User: The target is a bacterial TfoX/Sxy family protein: MDTAERYATVVKALRRSRGVTTDAKGGFGTGALKTNDRIFAMLASGDRFVVKLPRSRVDALVDAGEGERYDPRHDGRLMKEWLVVGSRDGARWLALAKEALQFVRG

The starting nanobody, numbered sequentially: QVQLVESGGGLVQAGGSLRLSCAASGYTSSIRMMGWFRQAPGKEREGVAAMDWDDGMMLYADSVKGRFTISRDKGKNTVYLQMDSLKPEDTATYYCAAITRYSGGGKWSHWGQGTQVTVSS

Structure prediction before any mutation:
């Protein structure tokens, strides 16, 4: 299963959740997942699956070797509340996307 | 009640650069995201670049990665698009758009009138 297919399974699982939206065709991104008018999960350029999590959670996951901090331009400017997920397991992606949903939902 | 006004479009040779600006006015404290979209004749409008207004997270369409840079000046409520290494396929009307906390459903609910960018070969 390639990265786009794996991300599509996450979108399919979450798009009907309360308060979750994604862009229509011709919108922005490849269907970034949003709640409360903010993105909480997306497939970024370079096939990077990224999720928005509290800084302490990002720190813990990076320290555990489960991902790296998101650098949108690859210029060393690291986002403190965005994790590039290291696993290529769709179930793990969905689990982390659900954590991100709870965090951004509030 | 957010108004968006684009500027900076024009005609440029392939390989050239342009910088677009979009000034937001009205109830700008409601802004959650700002972004740039484009539409070429006969094509659907597509997202180009977007930025979360609070944390500065940026995303780019694959077609413009490495060539375009989104940035902002929060004090002026202005978002910019620096477009470098322009190609004829970048020819389009470019629109500024915003998501506000009153948009509902994460919709790009506020749009500028557009500015034309034409890249000649």
């Amino acid at each position: 299963m390639d990265t786009a297919e794996r991300y599509a399974t996450v979108v399919k699982a979450l798009r009907r959740s309360r308060g979750v939206t994604t862009d229509a065709k011709g919108g922005f991104g490849t269907g970034a997942l949003k709640t409360n008018d903010r993105i909480f999960a997306m497939l970024a350029s370079g096939d990077r699956f990224v999720v928005k999590l509290p800084r302490s959670r990002v720190d813990a996951l990076v320290d555990a070797g489960e991902g790296e901090r998101y650098d949108p331009r690859h210029d060393g400017r690291l986002m403190k509340e965005w994790l590039v997920v290291g696993s290529r397991d769709g179930a793990r992606w969905l689990a982390l996307a659900k954590e991100a949903l709870q965090f951004v939902r509030g | 009640q957010v108004q968006l006004v684009e500027s900076g479009g024009g005609l440029v040779q392939a390989g050239g650069s342009l910088r677009l600006s979009c000034a937001a006015s009205g109830y700008t404290s409601s802004i959650r995201m700002m972004g740039w979209f484009r539409q070429a004749p006969g094509k659907e409008r597509e997202g180009v670049a977007a930025m979360d207004w609070d944390d500065g997270m940026m995303l780019y369409a694959d077609s413009v990665k490495g060539r375009f840079t989104i940035s902002r000046d929060k004090g002026k409520n202005t978002v910019y698009l620096q477009m470098d290494s322009l190609k004829p396929e970048d020819t389009a009307t470019y629109y500024c758009a915003a998501i506000t906390r009153y948009s509902g459903g994460g919709k790009w609910s506020h749009w500028g009138q557009g500015t034309q960018v034409t890249v000649s070969s």

Expert: All structures and binding effects here are computed predictions, not experimental findings.

User: The first round changes the binder's methionine 58 to glutamine. This CDR2 residue rests against the target's Pro72 and Arg73, and its backbone hydrogen-bonds to Tyr70. Does binding survive?

Expert: Yes, and it is predicted to improve, making this the parent sequence. Gln58 keeps the Tyr70 and Pro72 contacts, while binder Tyr60 takes over against Arg73. Binder Glu44 gains a salt bridge to target Lys25, so the benefit may be indirect.

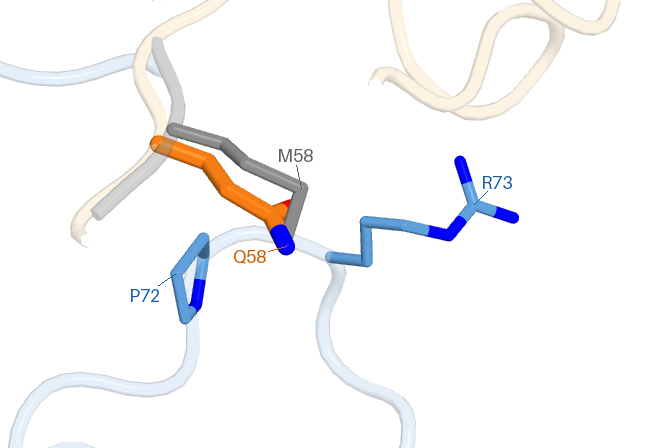
Methionine 58 to glutamine near Pro72 and Arg73, with the old side chain gray, the new orange and the target blue. Throughout, dashed lines are the polar contacts of just the one model drawn; the text counts only contacts that most of the models share.

User: Next come alanine 50 to leucine, leucine 59 to phenylalanine, glycine 104 to lysine and tryptophan 108 to aspartate. Ala50, Leu59 and Trp108 contact target Phe28, Leu59 also meets Met42, and Gly104 grazes Asp37. Tighter or looser?

Expert: Far looser, by prediction, with no reliable bound structure. Added bulk and charge may spoil the hydrophobic fit around Phe28.

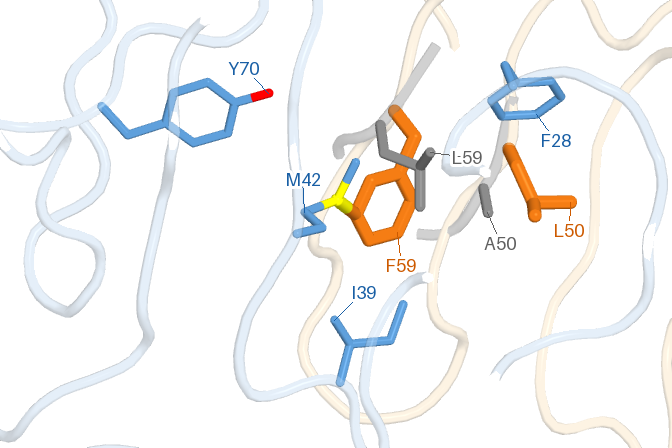
Replacements at 50 and 59, with target Phe28, Ile39, Met42 and Tyr70.

User: Does glutamine 58 to leucine, beside target Tyr70 and Pro72, make a poorer binder?

Expert: Yes, a much poorer one in the model. Leu58 lies against Pro72 and Arg73, but the Tyr70 hydrogen bond goes, as do links to target Lys25 and Gly27. The binder probably seats differently in this sequence context.

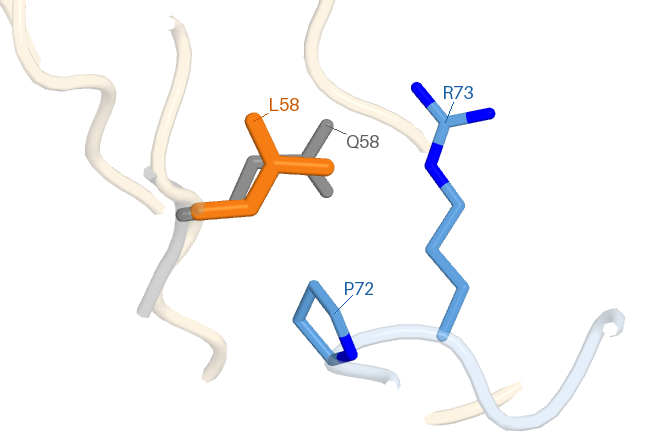
Glutamine 58 to leucine, near target Pro72 and Arg73.

User: Consider aspartate 54 to asparagine, aspartate 55 to lysine and arginine 101 to aspartate. Asp54 pairs with target Arg38, Asp55 bonds to Lys52 and Trp82, and Arg101 brushes Asp37. Does binding hold?

Expert: No, predicted binding weakens sharply, leaving no dependable placement. Losing acids that face a basic patch is a plausible cause, though no replacement is isolated.

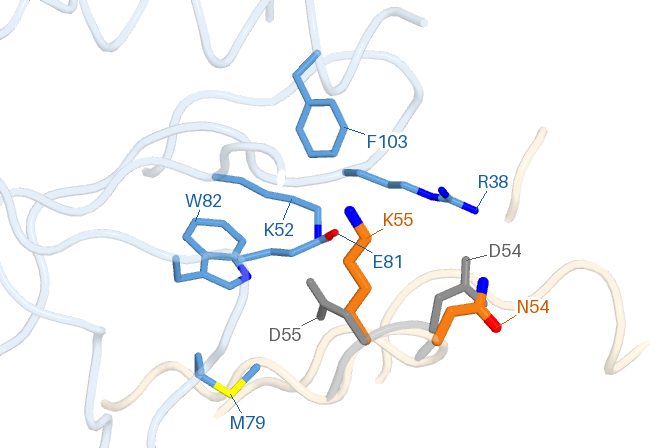
Replacements at 54 and 55, overlaid on the parent's pose near target Arg38, Lys52 and Trp82.

User: In CDR3, Lys107 only skims target Asp37. Which way does lysine 107 to arginine move binding?

Expert: Toward looser, the model says. Arg107 finds no stable partner, and the contacts don't explain the decline.

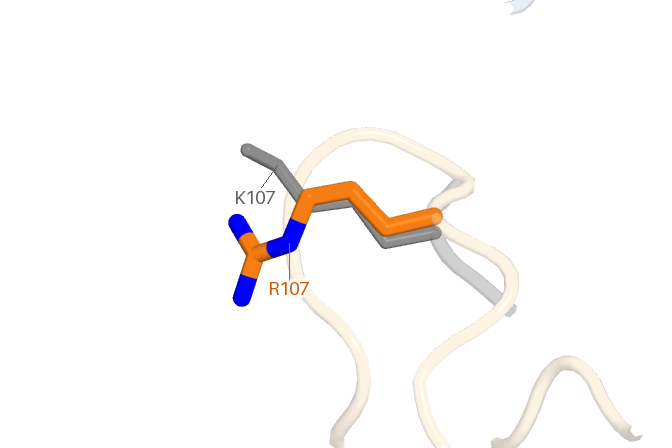
Lysine 107 to arginine, with no target residue close enough to show.

User: Take serine 103 to aspartate, glycine 104 to leucine and glycine 106 to glutamine. Ser103 and Gly104 graze target Asp37, and Gly106's backbone bonds to it. Is this poorer?

Expert: Yes, far poorer in the prediction, with no convincing complex. An acid may repel Asp37, and larger side chains may hinder the loop's turn.

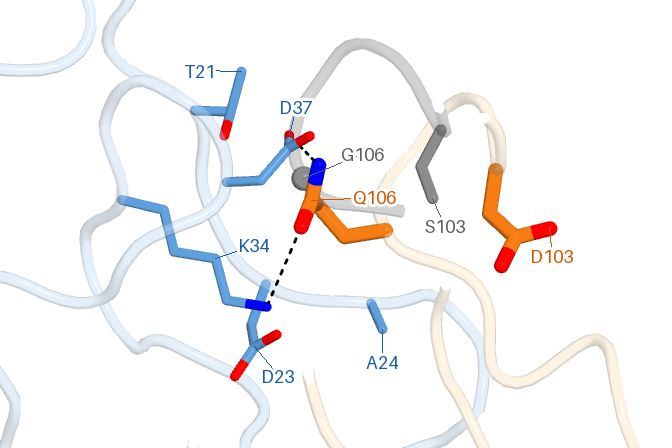
Replacements at 103 and 106, near target Asp23, Lys34 and Asp37.

User: Now aspartate 52 to glutamate, glutamine 58 to leucine and glycine 106 to serine. Asp52 hardly reaches target Arg38, Gln58 meets Tyr70 and Pro72, and Gly106 bonds to Asp37. Does binding survive?

Expert: Yes, it is predicted to improve, and this becomes the parent sequence. The binder shifts. Glu52 forms a salt bridge with Arg38 and contacts Ile39, hydrogen-bonding to its backbone. Leu58 keeps the Tyr70 bond and nestles against Pro72 and Met79, while Ser106 meets target Asp23.

Glutamate's extra reach plausibly helps, though the credit can't be divided. Leu58 fares badly alone, so its value apparently depends on its companions.

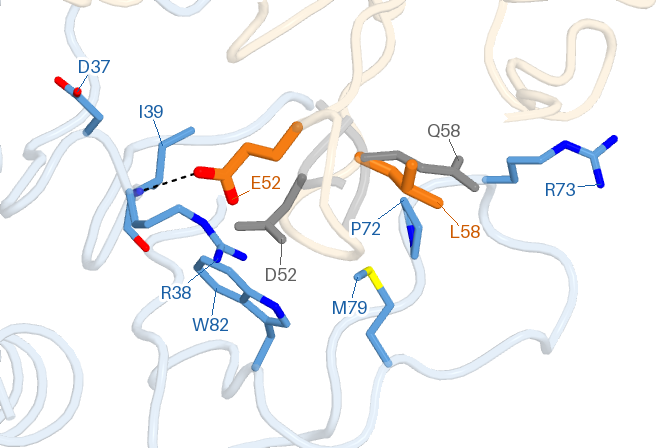
Replacements at 52 and 58, with target Arg38, Ile39, Pro72 and Met79.

User: What about methionine 33 to leucine, glutamate 52 to aspartate, leucine 58 to methionine and serine 106 to glycine? Met33, in CDR1, touches target Ile39, and the others hold the contacts just described. Tighter or looser?

Expert: The prediction is much looser. Leu33 still touches Ile39, Met58 loses Met79, and Gly106 returns to Asp37. Asp52 pairs with Arg38 but misses Ile39. The binder shifts, breaking its Arg32 salt bridge to target Asp37. Largely undoing the previous gain probably accounts for this.

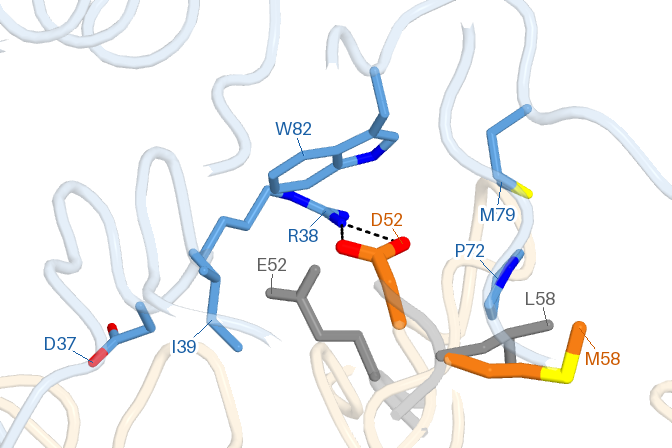
Replacements at 52 and 58, beside target Arg38, Ile39 and Pro72.

User: Next are isoleucine 99 to tyrosine, glycine 105 to glutamate and serine 106 to alanine. Ile99 brushes target Thr30 and Lys34, Gly105's backbone bonds to Lys34, and Ser106 touches Asp23. A poorer binder?

Expert: Yes, markedly so in the model. Tyr99 hydrogen-bonds to Asp23 and Lys34, but Glu105 has no lasting contact and Ala106 only skims the surface. The new bonds seemingly cannot offset the looser hold at 105 and 106.

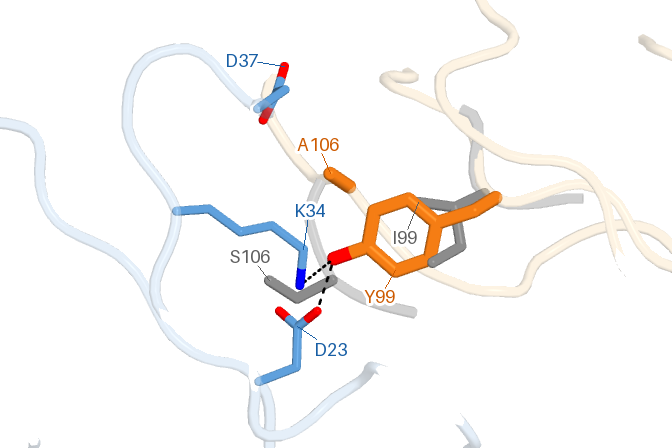
Replacements at 99 and 106 near target Asp23, Lys34 and Asp37, with the parent overlaid on the new pose.

User: Does binding withstand alanine 50 to arginine, aspartate 54 to phenylalanine, aspartate 55 to phenylalanine and leucine 58 to tyrosine? Ala50 meets target Phe28, both aspartates border Arg38, and Leu58 contacts Tyr70, Pro72 and Met79.

Expert: No, it is predicted to weaken greatly, with no trustworthy arrangement. So much bulk, plus a charge beside Phe28, probably disrupts CDR2's fit.

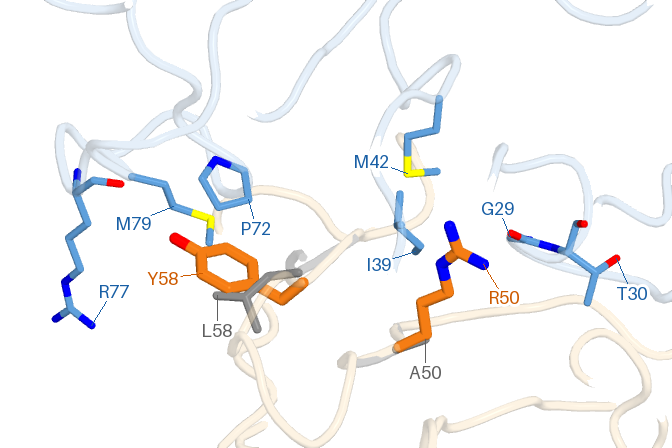
Replacements at 50 and 58, overlaid on the parent's pose near target Ile39, Met42, Pro72 and Met79.

User: Consider glycine 56 to serine, serine 106 to aspartate, lysine 107 to arginine and tryptophan 108 to glutamine. Gly56 grazes target Arg38, Met79 and Trp82, Ser106 meets Asp23, and Lys107 brushes Thr30. Trp108 covers Gly27 and bonds to Phe28's backbone. Tighter or looser?

Expert: Far looser, as computed, and no clear binding mode emerges. Losing tryptophan's broad ring or placing an acid beside Asp23 could each contribute.

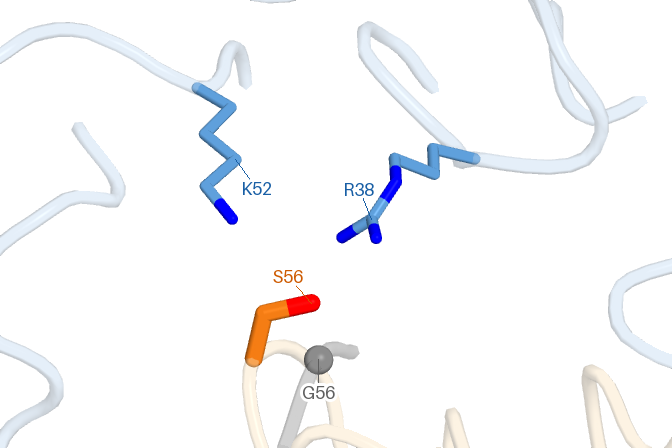
Glycine 56 to serine, near target Arg38 and Lys52.

User: Tyr102 has no steady target contact. Is tyrosine 102 to glycine poorer?

Expert: Probably, though the prediction is uncertain. Gly102 makes no steady contact either, but binder Arg32 loses its salt bridge to target Asp37. The tyrosine may brace the loops.

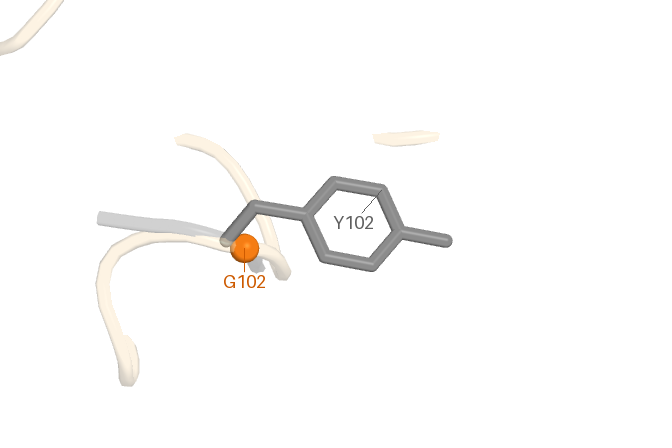
Tyrosine 102 to glycine, with no target residue within drawing range.

User: Now arginine 32 to asparagine, glutamate 52 to aspartate and leucine 58 to alanine. These positions hold target Asp37, Arg38 with Ile39, and the Pro72 patch, respectively. Does binding survive?

Expert: No, modelled binding falls steeply, without a credible complex. All the side chains shorten, likely weakening several anchors at once.

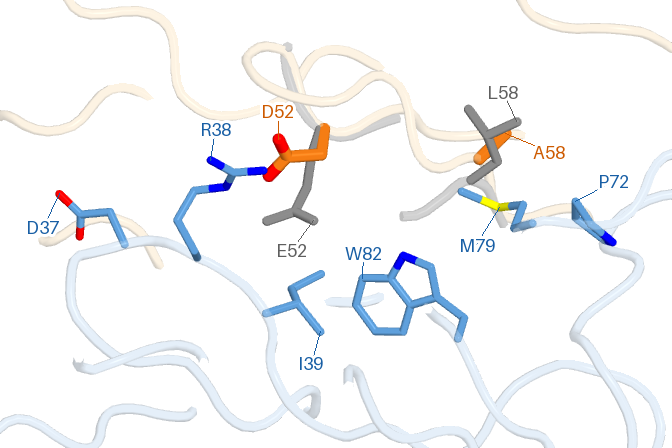
Replacements at 52 and 58, overlaid on the parent's pose near target Arg38, Ile39 and Pro72.

User: In this parent, Lys107 brushes target Thr30. Does lysine 107 to arginine tighten or loosen binding?

Expert: Neither; predicted binding is about the same, and the parent stays. Arg107 also just brushes Thr30, apparently gaining no useful partner.

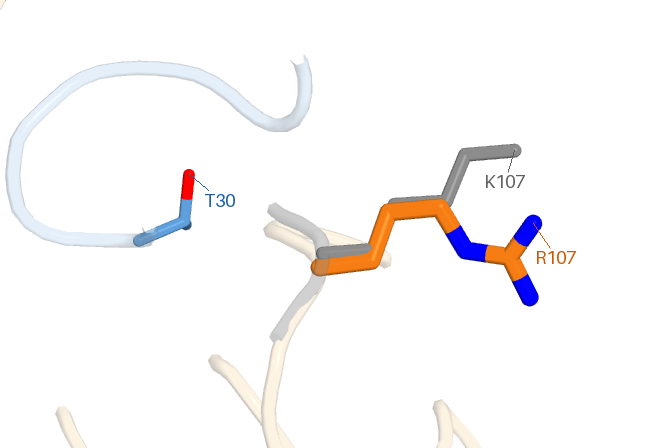
Lysine 107 to arginine, beside target Thr30.

User: Arg32 forms a salt bridge with target Asp37. Is arginine 32 to glutamine poorer?

Expert: Yes, far poorer by prediction, with no reliable placement. This lone replacement suggests that arginine's charge and reach matter here.

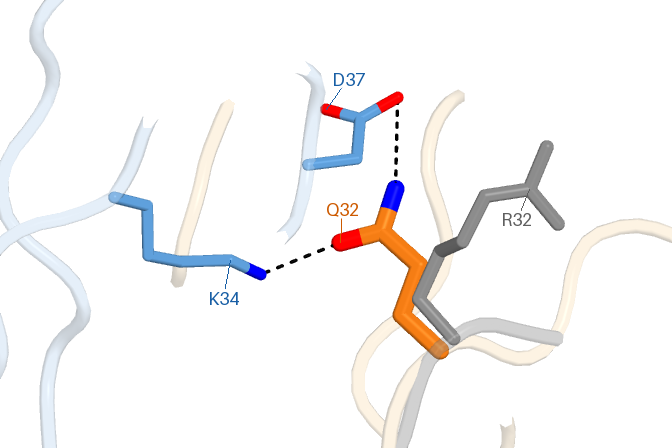
Arginine 32 to glutamine, near target Lys34 and Asp37.

User: Take aspartate 54 to proline, arginine 101 to alanine, glycine 105 to arginine and lysine 107 to arginine. The backbones of Asp54 and Gly105 bond to target Arg38 and Lys34, respectively; Arg101 grazes Asp37, and Lys107 grazes Thr30. Does binding hold?

Expert: Yes, and the model has it improving, so this is the new parent sequence. Arg107 forms a salt bridge with target Asp23, which Arg105 brushes. Ala101 still grazes Asp37. Pro54 has no stable contact, but binder Trp53 gains a backbone bond to Arg38. Since Arg107 alone brings no gain, its companions may help position it.

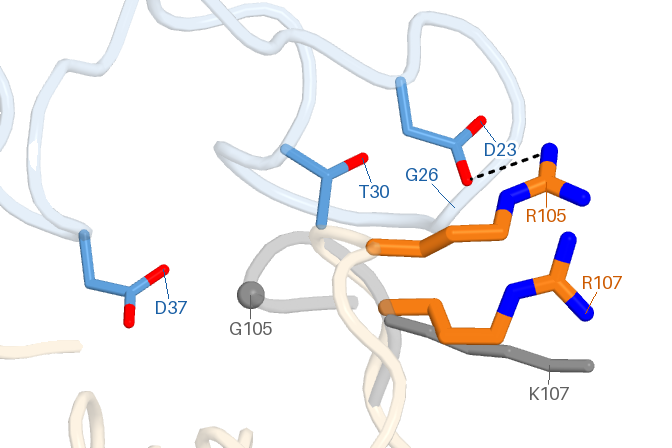
Replacements at 105 and 107, with target Asp23, Gly26, Thr30 and Asp37.

User: Glu52 grips target Arg38 and Ile39. Is glutamate 52 to tyrosine tighter or looser?

Expert: Much looser in the prediction, with no convincing bound structure. A bulky, neutral ring cannot supply the salt bridge and may crowd the site.

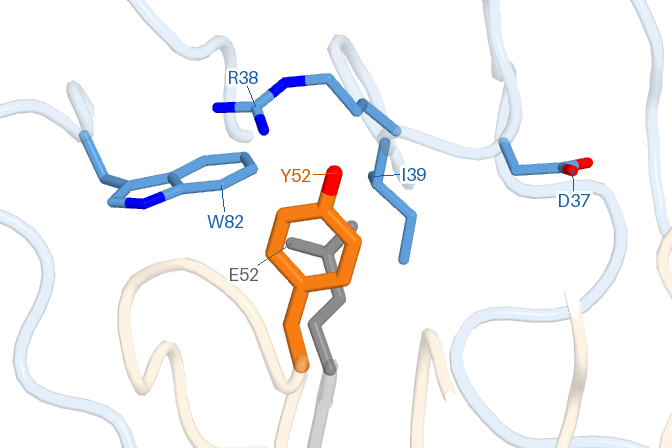
Glutamate 52 to tyrosine, near target Asp37, Arg38, Ile39 and Trp82.

User: Which design is best overall?

Expert: The parent from round sixteen, predicted to bind far better than the start: QVQLVESGGGLVQAGGSLRLSCAASGYTSSIRMMGWFRQAPGKEREGVAAMEWPDGMLLYADSVKGRFTISRDKGKNTVYLQMDSLKPEDTATYYCAAITAYSGRSRWSHWGQGTQVTVSS

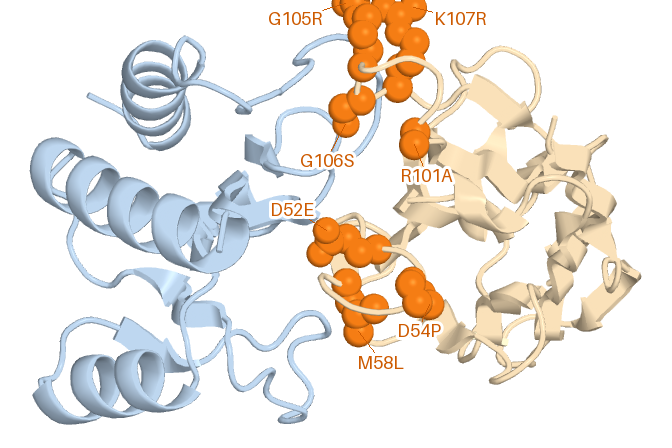
The final complex, with the target pale blue, the binder pale orange and changed side chains as orange spheres.

User: What does this target want from a binder?

Expert: The predictions favor well-placed charges around a hydrophobic center. Arg32 should face target Asp37, and Glu52 should reach Arg38 and Ile39; single replacements support both. Arg107 can pair with Asp23 given suitable neighbors.

At the center, the favored design keeps small Ala50, Leu59 and Trp108 around target Phe28, with Met57 against Ile39, Met42, Val50, Tyr70 and Trp82. Leu58 suits Pro72 and Met79 in the company of Glu52 and Ser106.

The predictions discourage neutral residues at 32 or 52 and shortening Glu52. Less certainly, since these come from combined replacements, they disfavor bulk at 50, losing Trp108, and CDR3 acids near target Asp23 and Asp37.